Minibinder variants against a LysR substrate-binding domain

The target is a LysR substrate-binding domain-containing protein from Bacteroidota.

Target sequence: MIDGLEKGILDIIITPQIVTNPLITFEAFFKETIILIGGKDMDRQAFDHLLKTADYPTIETWLQQQKWYGTTGDMEHLRKFWQLNFNKYPDFRPNYIVPNINSIVRCLSSGKGLAIVPDFLCKNEIENGSVQLLWKGHKPLVNKLYFATRKKNSHLKKSL

Starting binder: MRTIRVLVLPPFPVTEDRAEGMTERTMAKLKRIVKEPARVEFTFRKFGAPPGEGEIHITKILEQ

Modelled complex:
Amino acid sequence: MIDGLEKGILDIIITPQIVTNPLITFEAFFKETIILIGGKDMDRQAFDHLLKTADYPTIETWLQQQKWYGTTGDMEHLRKFWQLNFNKYPDFRPNYIVPNINSIVRCLSSGKGLAIVPDFLCKNEIENGSVQLLWKGHKPLVNKLYFATRKKNSHLKKSL
Amino acid sequence: MRTIRVLVLPPFPVTEDRAEGMTERTMAKLKRIVKEPARVEFTFRKFGAPPGEGEIHITKILEQ
């Protein structure tokens, strides 16, 4: 990974993993939260009431009964979200597989359904009400990315 | 024109929307750092995936 920076093949690496290296600097760059979104017509009040109970087995059952959208990439967002919030893997798969997150957002903006997506890709749609942010989880699933470059004062010849 | 080579390794599978969004954020940061025009070549790959597997490539021009 970082050997490309040292060799000058790469100028920047954006990575979730910091490593100790005296010639490389890591700077906090990007933070995303993986969130549960729902369609415009989802019953938000019923779900909000259910969340207040803190009855996570019942919350999980309610979520499993809904229609789910996912992408062809895999179930990684769903699996990590479930493990973090319910301490188990989901025992279901998305009902609908679409090619990208923009397609998920478009489908949800016209009806009902659920998806687990990065927050930055649907910020505008949440703000304008086309989709609803239903839940960030009991524990937020946060991905941090770091901006890695050769140190300005390093002995490497090539710095950004 | 200088070429800036960027490798982006998100911890989740990379889709086109995600790659474009991350490109826009990275270009905004580079505009503040780089004081000259540059060609910026992005490679996106899931963290931990082998080089060449599931990559998305985006090229942008940085103008000052």

All structures and outcomes here are computed predictions, untested by experiment.

1. P10S/K29R ranks higher than the starting binder and becomes the incumbent. In the binder's helix, Arg29 keeps lysine's salt bridge to target Glu27 and its packing against Phe29 and Phe147. Binder Ser10 gives up proline's faint contact with target Leu145, while binder Met22 now reaches that residue and Phe120. Other contacts lapse, and nothing clearly explains the gain.

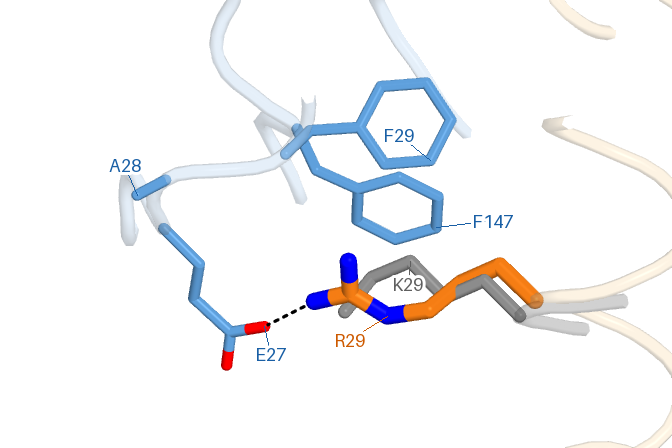
K29R beside target Glu27, Phe29 and Phe147, with the old side chain gray, the new one orange and target residues blue. Each close-up shows one of several predicted models, with close polar atoms joined by dashes; the description keeps to bonds found in a majority of the models.

2. D17E/R18W, in the same helix, ranks higher still and is carried forward. Binder Glu17 hydrogen-bonds to the backbone of target Ile101 and Asn102, where aspartate reached only Ile101. Binder Trp18 trades arginine's salt bridge with target Glu32 for a hydrogen bond, and lies against Phe120, Leu121 and Leu145. Indole suits such a site, covering nonpolar surface while offering an NH to the neighboring acid. Either swap, or both, may account for the gain.

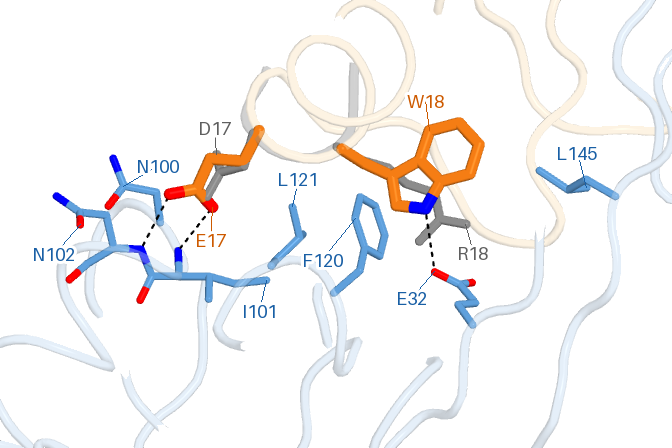
D17E/R18W among target Glu32, Ile101, Asn102, Phe120, Leu121 and Leu145.

3. T26V/R29Y leaves the ranking about where it was, so the incumbent stays. Binder Val26 keeps threonine's contact with target Ile14 and adds Phe29. Binder Tyr29 still lies against target Phe29 and Phe147, and meets Glu27 with a hydrogen bond in place of the salt bridge. A positive charge seems dispensable here if reach and a polar tip remain.

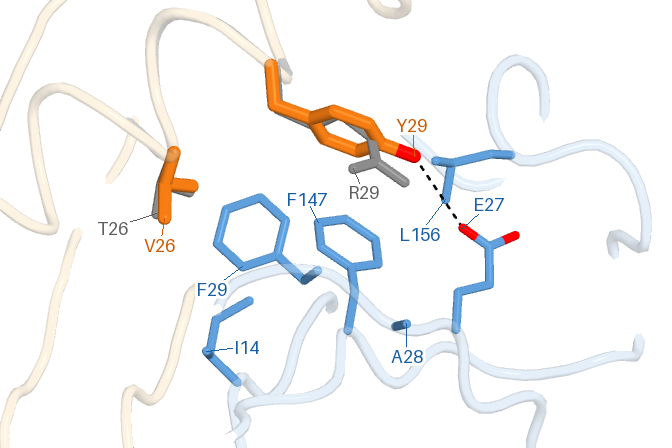
T26V/R29Y near target Ile14, Glu27, Phe29 and Phe147.

4. With L7I/K46D, the candidate ranks level with the incumbent and is set aside. Binder residue 7 belongs to the first strand, which pairs with the target's backbone. Isoleucine preserves the hydrogen bonds to target Ile12 and Ile14 and the contact with Leu10, and adds Met1. On the binder's second strand, Lys46 only grazes target Glu76, so little is lost when aspartate makes no lasting contact.

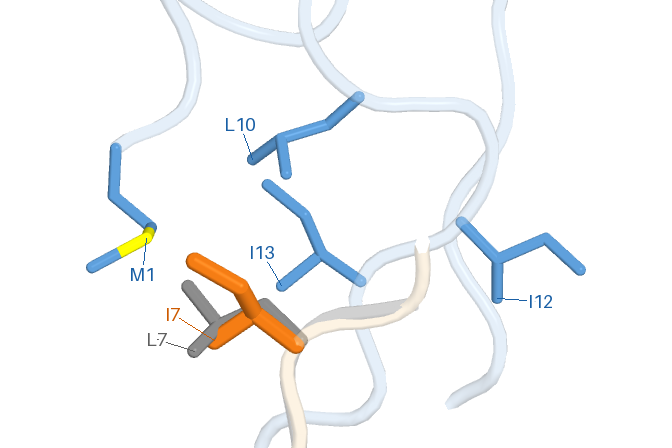
L7I beside target Met1, Leu10 and Ile12.

5. R5W/F12E brings no real change in rank. Binder Trp5 repeats arginine's backbone bonds to target Asp11 and Ile12 and its contact with Leu10. In the binder's loop, Phe12 rests against target Ile34, Glu76, His77 and Lys80. Glutamate loses Ile34 and forms a salt bridge with Lys80, but sits near the like charge of Glu76, so attraction and repulsion may cancel.

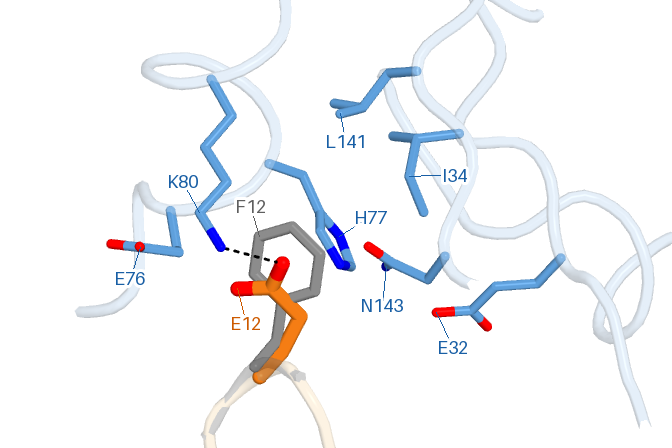
F12E among target Ile34, Glu76, His77 and Lys80.

6. W18V/T26I ranks lower and is dropped. Binder Val18 only brushes target Phe120 and Leu121, and loses both Leu145 and the hydrogen bond to Glu32. Binder Ile26 touches target Ile14 and Phe29, as valine did in candidate 3 without evident cost. Removing the indole is therefore the likelier cause, although the bulkier isoleucine may contribute.

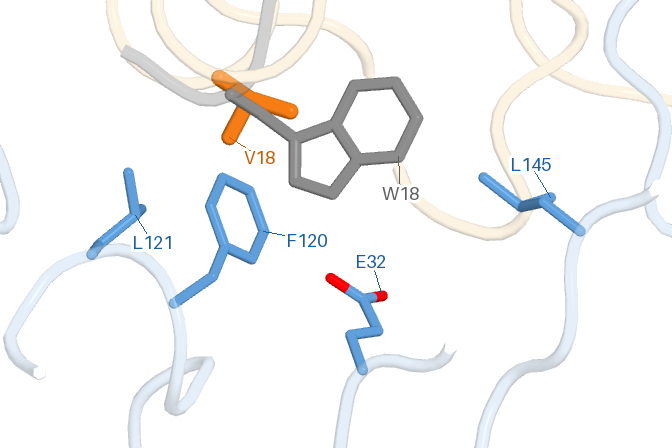
W18V facing target Glu32, Phe120, Leu121 and Leu145.

7. The candidate with E17R/R29A ranks below the incumbent. Binder Arg17 finds a salt bridge with target Glu125 and hydrogen bonds to Asn102 and the Leu121 backbone. However, it abandons glutamate's bonds to the backbone of Ile101 and Asn102, at the start of a target helix, where free NH groups generally welcome an acid. Binder Ala29 keeps target Phe29 but cannot reach Glu27 or Phe147. Either loss could explain the decline.

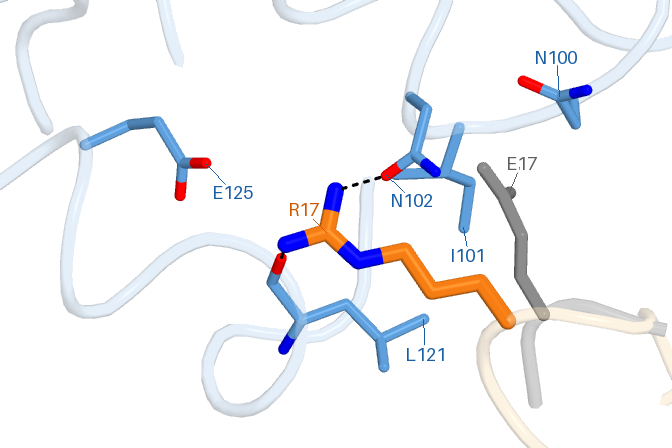
E17R near target Ile101, Asn102, Leu121 and Glu125.

8. L9Y/R29K ranks about the same, and the incumbent holds. On the binder's first strand, Tyr9 keeps leucine's backbone pairing with target Ile14 and its contacts with Met1 and Thr15, while adding Ile13. Binder Lys29 reproduces arginine's salt bridge and aromatic contacts, suggesting that the two are nearly interchangeable here.

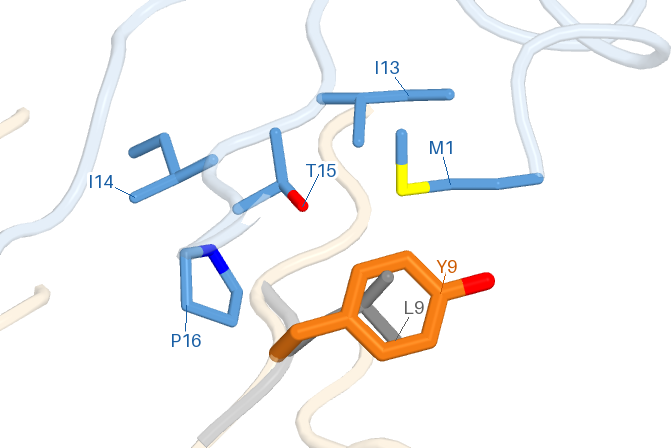
L9Y beside target Met1, Ile13, Ile14 and Thr15.

9. I4S/R5E ranks neither appreciably higher nor lower. Binder residue 4, early in the first strand, only skims the target as isoleucine or serine. Binder Glu5 retains the backbone bonds to target Asp11 and Ile12 and the contact with Leu10. Tolerance of a charge reversal fits a position that works chiefly through its main chain.

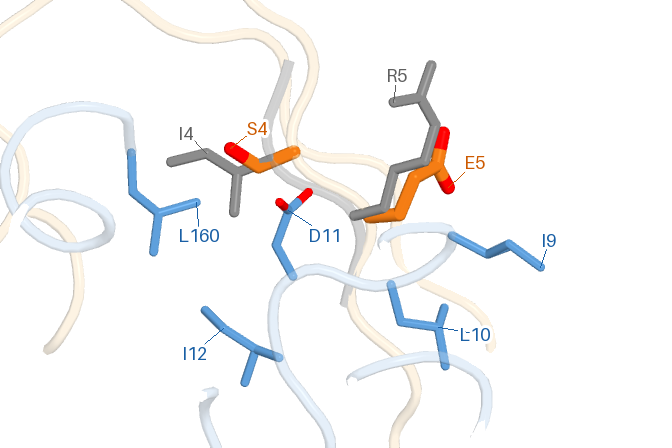
I4S/R5E near target Leu10, Asp11, Ile12 and Leu160.

10. After F12G/E17D, the rank is essentially unchanged. Binder Gly12 loses nearly all the ring's contacts, though its loop neighbors may compensate: Pro11 gains target Pro16 and Leu145, and Pro13 gains His77. Binder Asp17 loses glutamate's bond to target Asn102 but still bonds to the Ile101 backbone, so the shorter acid appears adequate.

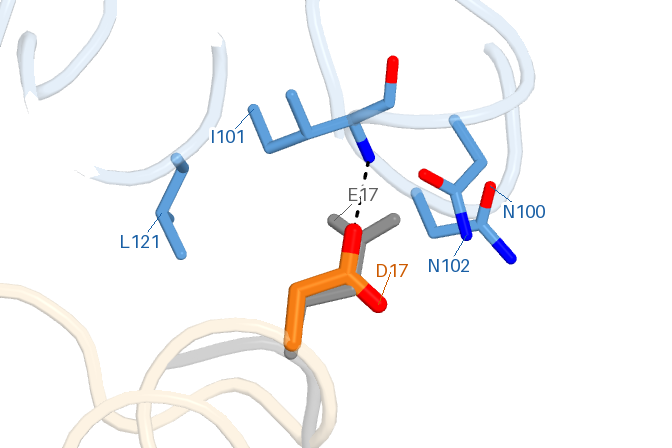
E17D beside target Asn100, Ile101 and Asn102.

11. R2Y/P13A ranks alongside the incumbent without displacing it. Near the binder's amino terminus, Tyr2 exchanges arginine's glancing contacts with target Ser159 and Leu160 for a hydrogen bond to Asp11 and packing against His155. Binder Ala13 makes a backbone hydrogen bond to target Glu76, which proline simply leaned on. These new loop contacts bring no evident net benefit.

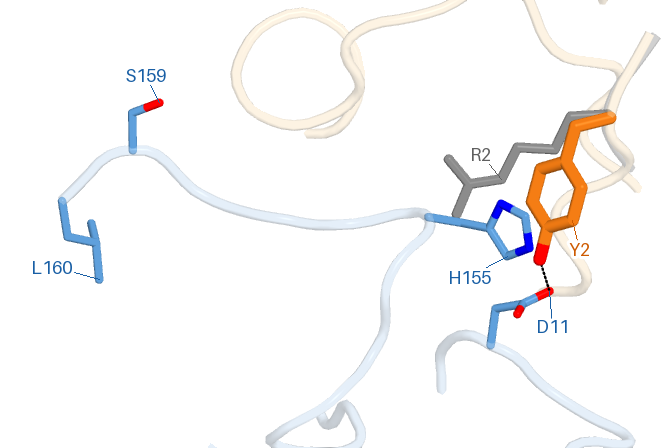
R2Y near target Asp11, His155, Ser159 and Leu160.

12. For I4Q/L7K, too, the ranking holds steady. Binder Gln4 settles against target Asp11, which isoleucine scarcely reached. Binder Lys7 maintains the strand pairing and the contact with target Leu10, probably because its hydrocarbon stem can stand in for leucine.

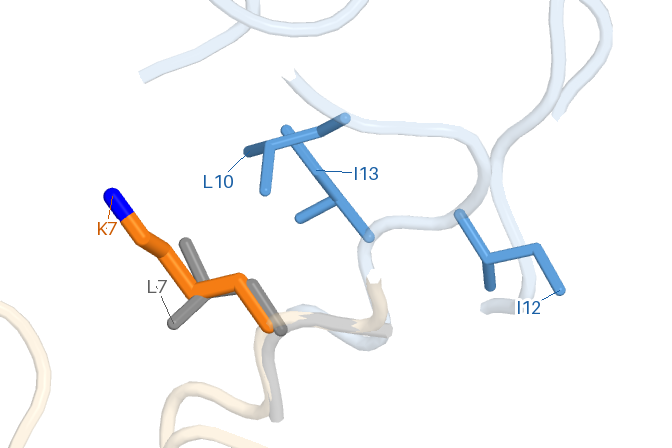
L7K beside target Leu10, Ile12 and Ile13.

13. M22W/K46H ranks lower and is not kept. In the binder's helix, Met22 lies against target Phe29, Phe30 and Leu145. Tryptophan keeps these and adds Ile14 and Phe120, but binder Trp18 loses target Leu121. Binder His46 has no stable contact, like the aspartate tolerated in candidate 4. Suspicion thus falls on Trp22, which may crowd a site that flexible methionine fits, though the contacts do not establish this.

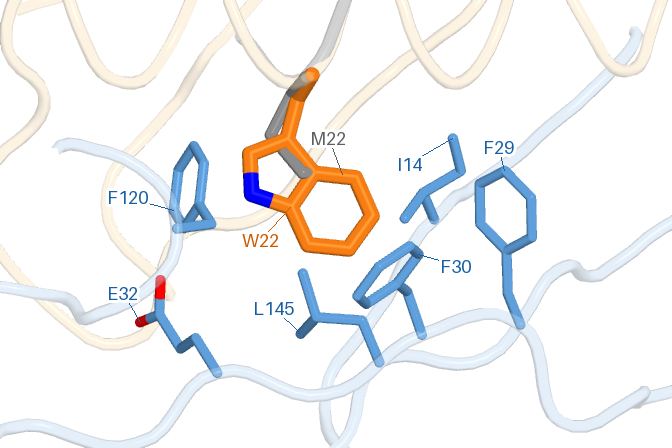
M22W among target Ile14, Phe29, Phe30, Phe120 and Leu145.

14. R2K/E17L ranks far lower than the incumbent. Binder residue 2 remains marginal, with lysine just grazing target Leu160. Binder Leu17 touches target Ile101 and Leu121, but its side chain cannot hydrogen-bond to the backbone of Ile101 or Asn102. Leaving those polar groups without their partner is the probable cost.

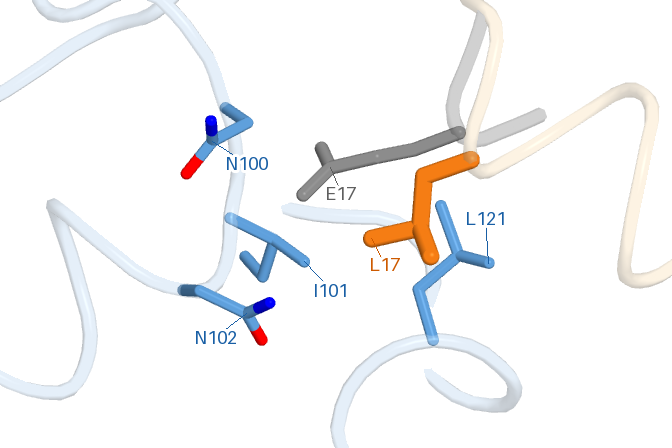
E17L near target Asn100, Ile101, Asn102 and Leu121.

15. R2K/L7V ranks on a par with the incumbent, which remains in place. Binder Val7 preserves the strand pairing and the contact with target Leu10, and adds Met1. Binder Lys2 is again peripheral, and its apparent harmlessness here points to E17L as the source of the previous candidate's large fall.

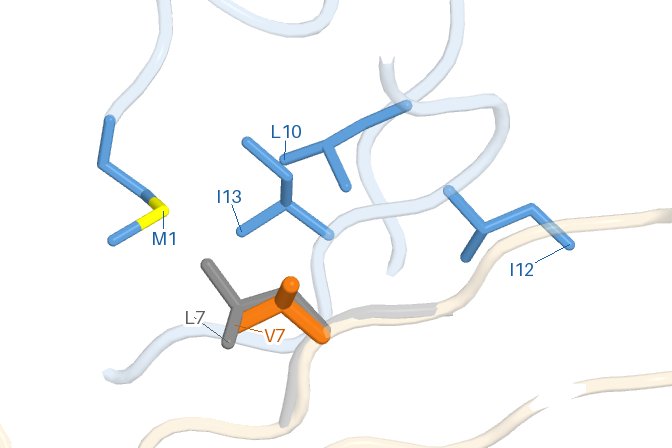
L7V beside target Met1, Leu10 and Ile12.

16. R5W/L7W makes no appreciable difference to the rank. Both binder tryptophans keep the backbone bonds of the residues they replace and lie against target Leu10, with Trp7 also reaching Met1. This side of the strand seems to accommodate large rings without rewarding them.

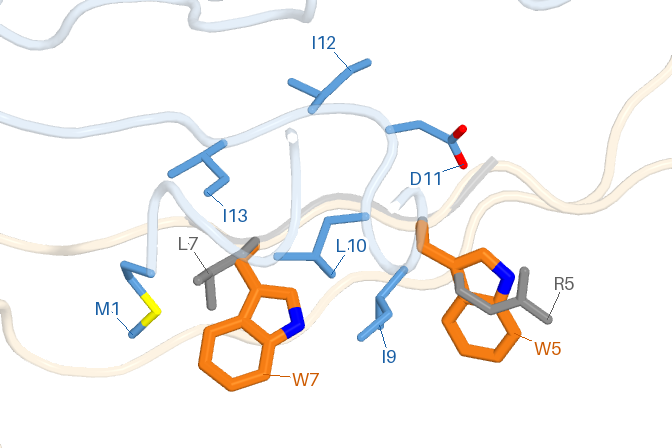
R5W/L7W along target Met1, Leu10, Asp11 and Ile12.

The best design overall is candidate 2, carrying P10S/D17E/R18W/K29R. It ranks far higher than the starting binder, and its interface is predicted with confidence.

Final binder: MRTIRVLVLSPFPVTEEWAEGMTERTMARLKRIVKEPARVEFTFRKFGAPPGEGEIHITKILEQ

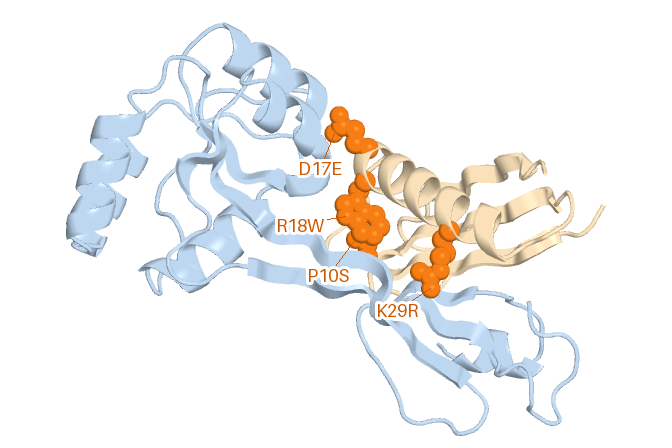
The whole final complex, with the target pale blue, the binder pale orange and side chains that differ from the start as orange spheres.

The predictions favor a binder that pairs a strand with the target and lays a helix alongside. Binder positions 5, 7 and 9 bond to the backbone of target Asp11, Ile12 and Ile14, and accept every side chain tried. Between them, binder Val6 and Val8 supply nonpolar contacts with target Ile12 and Ile14.

The helix appears more selective. Binder position 17 favors an acid, glutamate or aspartate, directed at the target backbone around Ile101. Position 18 does best with tryptophan, spanning target Glu32 and the hydrophobic patch of Phe120, Leu121 and Leu145. Methionine suits position 22, against target Phe29, Phe30 and Leu145. Position 29 accepts arginine, lysine or tyrosine, each long enough to cover target Phe29 and Phe147 and offer a polar tip to Glu27. Binder positions 2, 4, 12 and 13 look permissive.

Above all, the predictions argue against leucine at binder position 17. With less certainty, since each comes paired with another swap, they also disfavor arginine at 17, valine at 18, tryptophan at 22 and alanine at 29.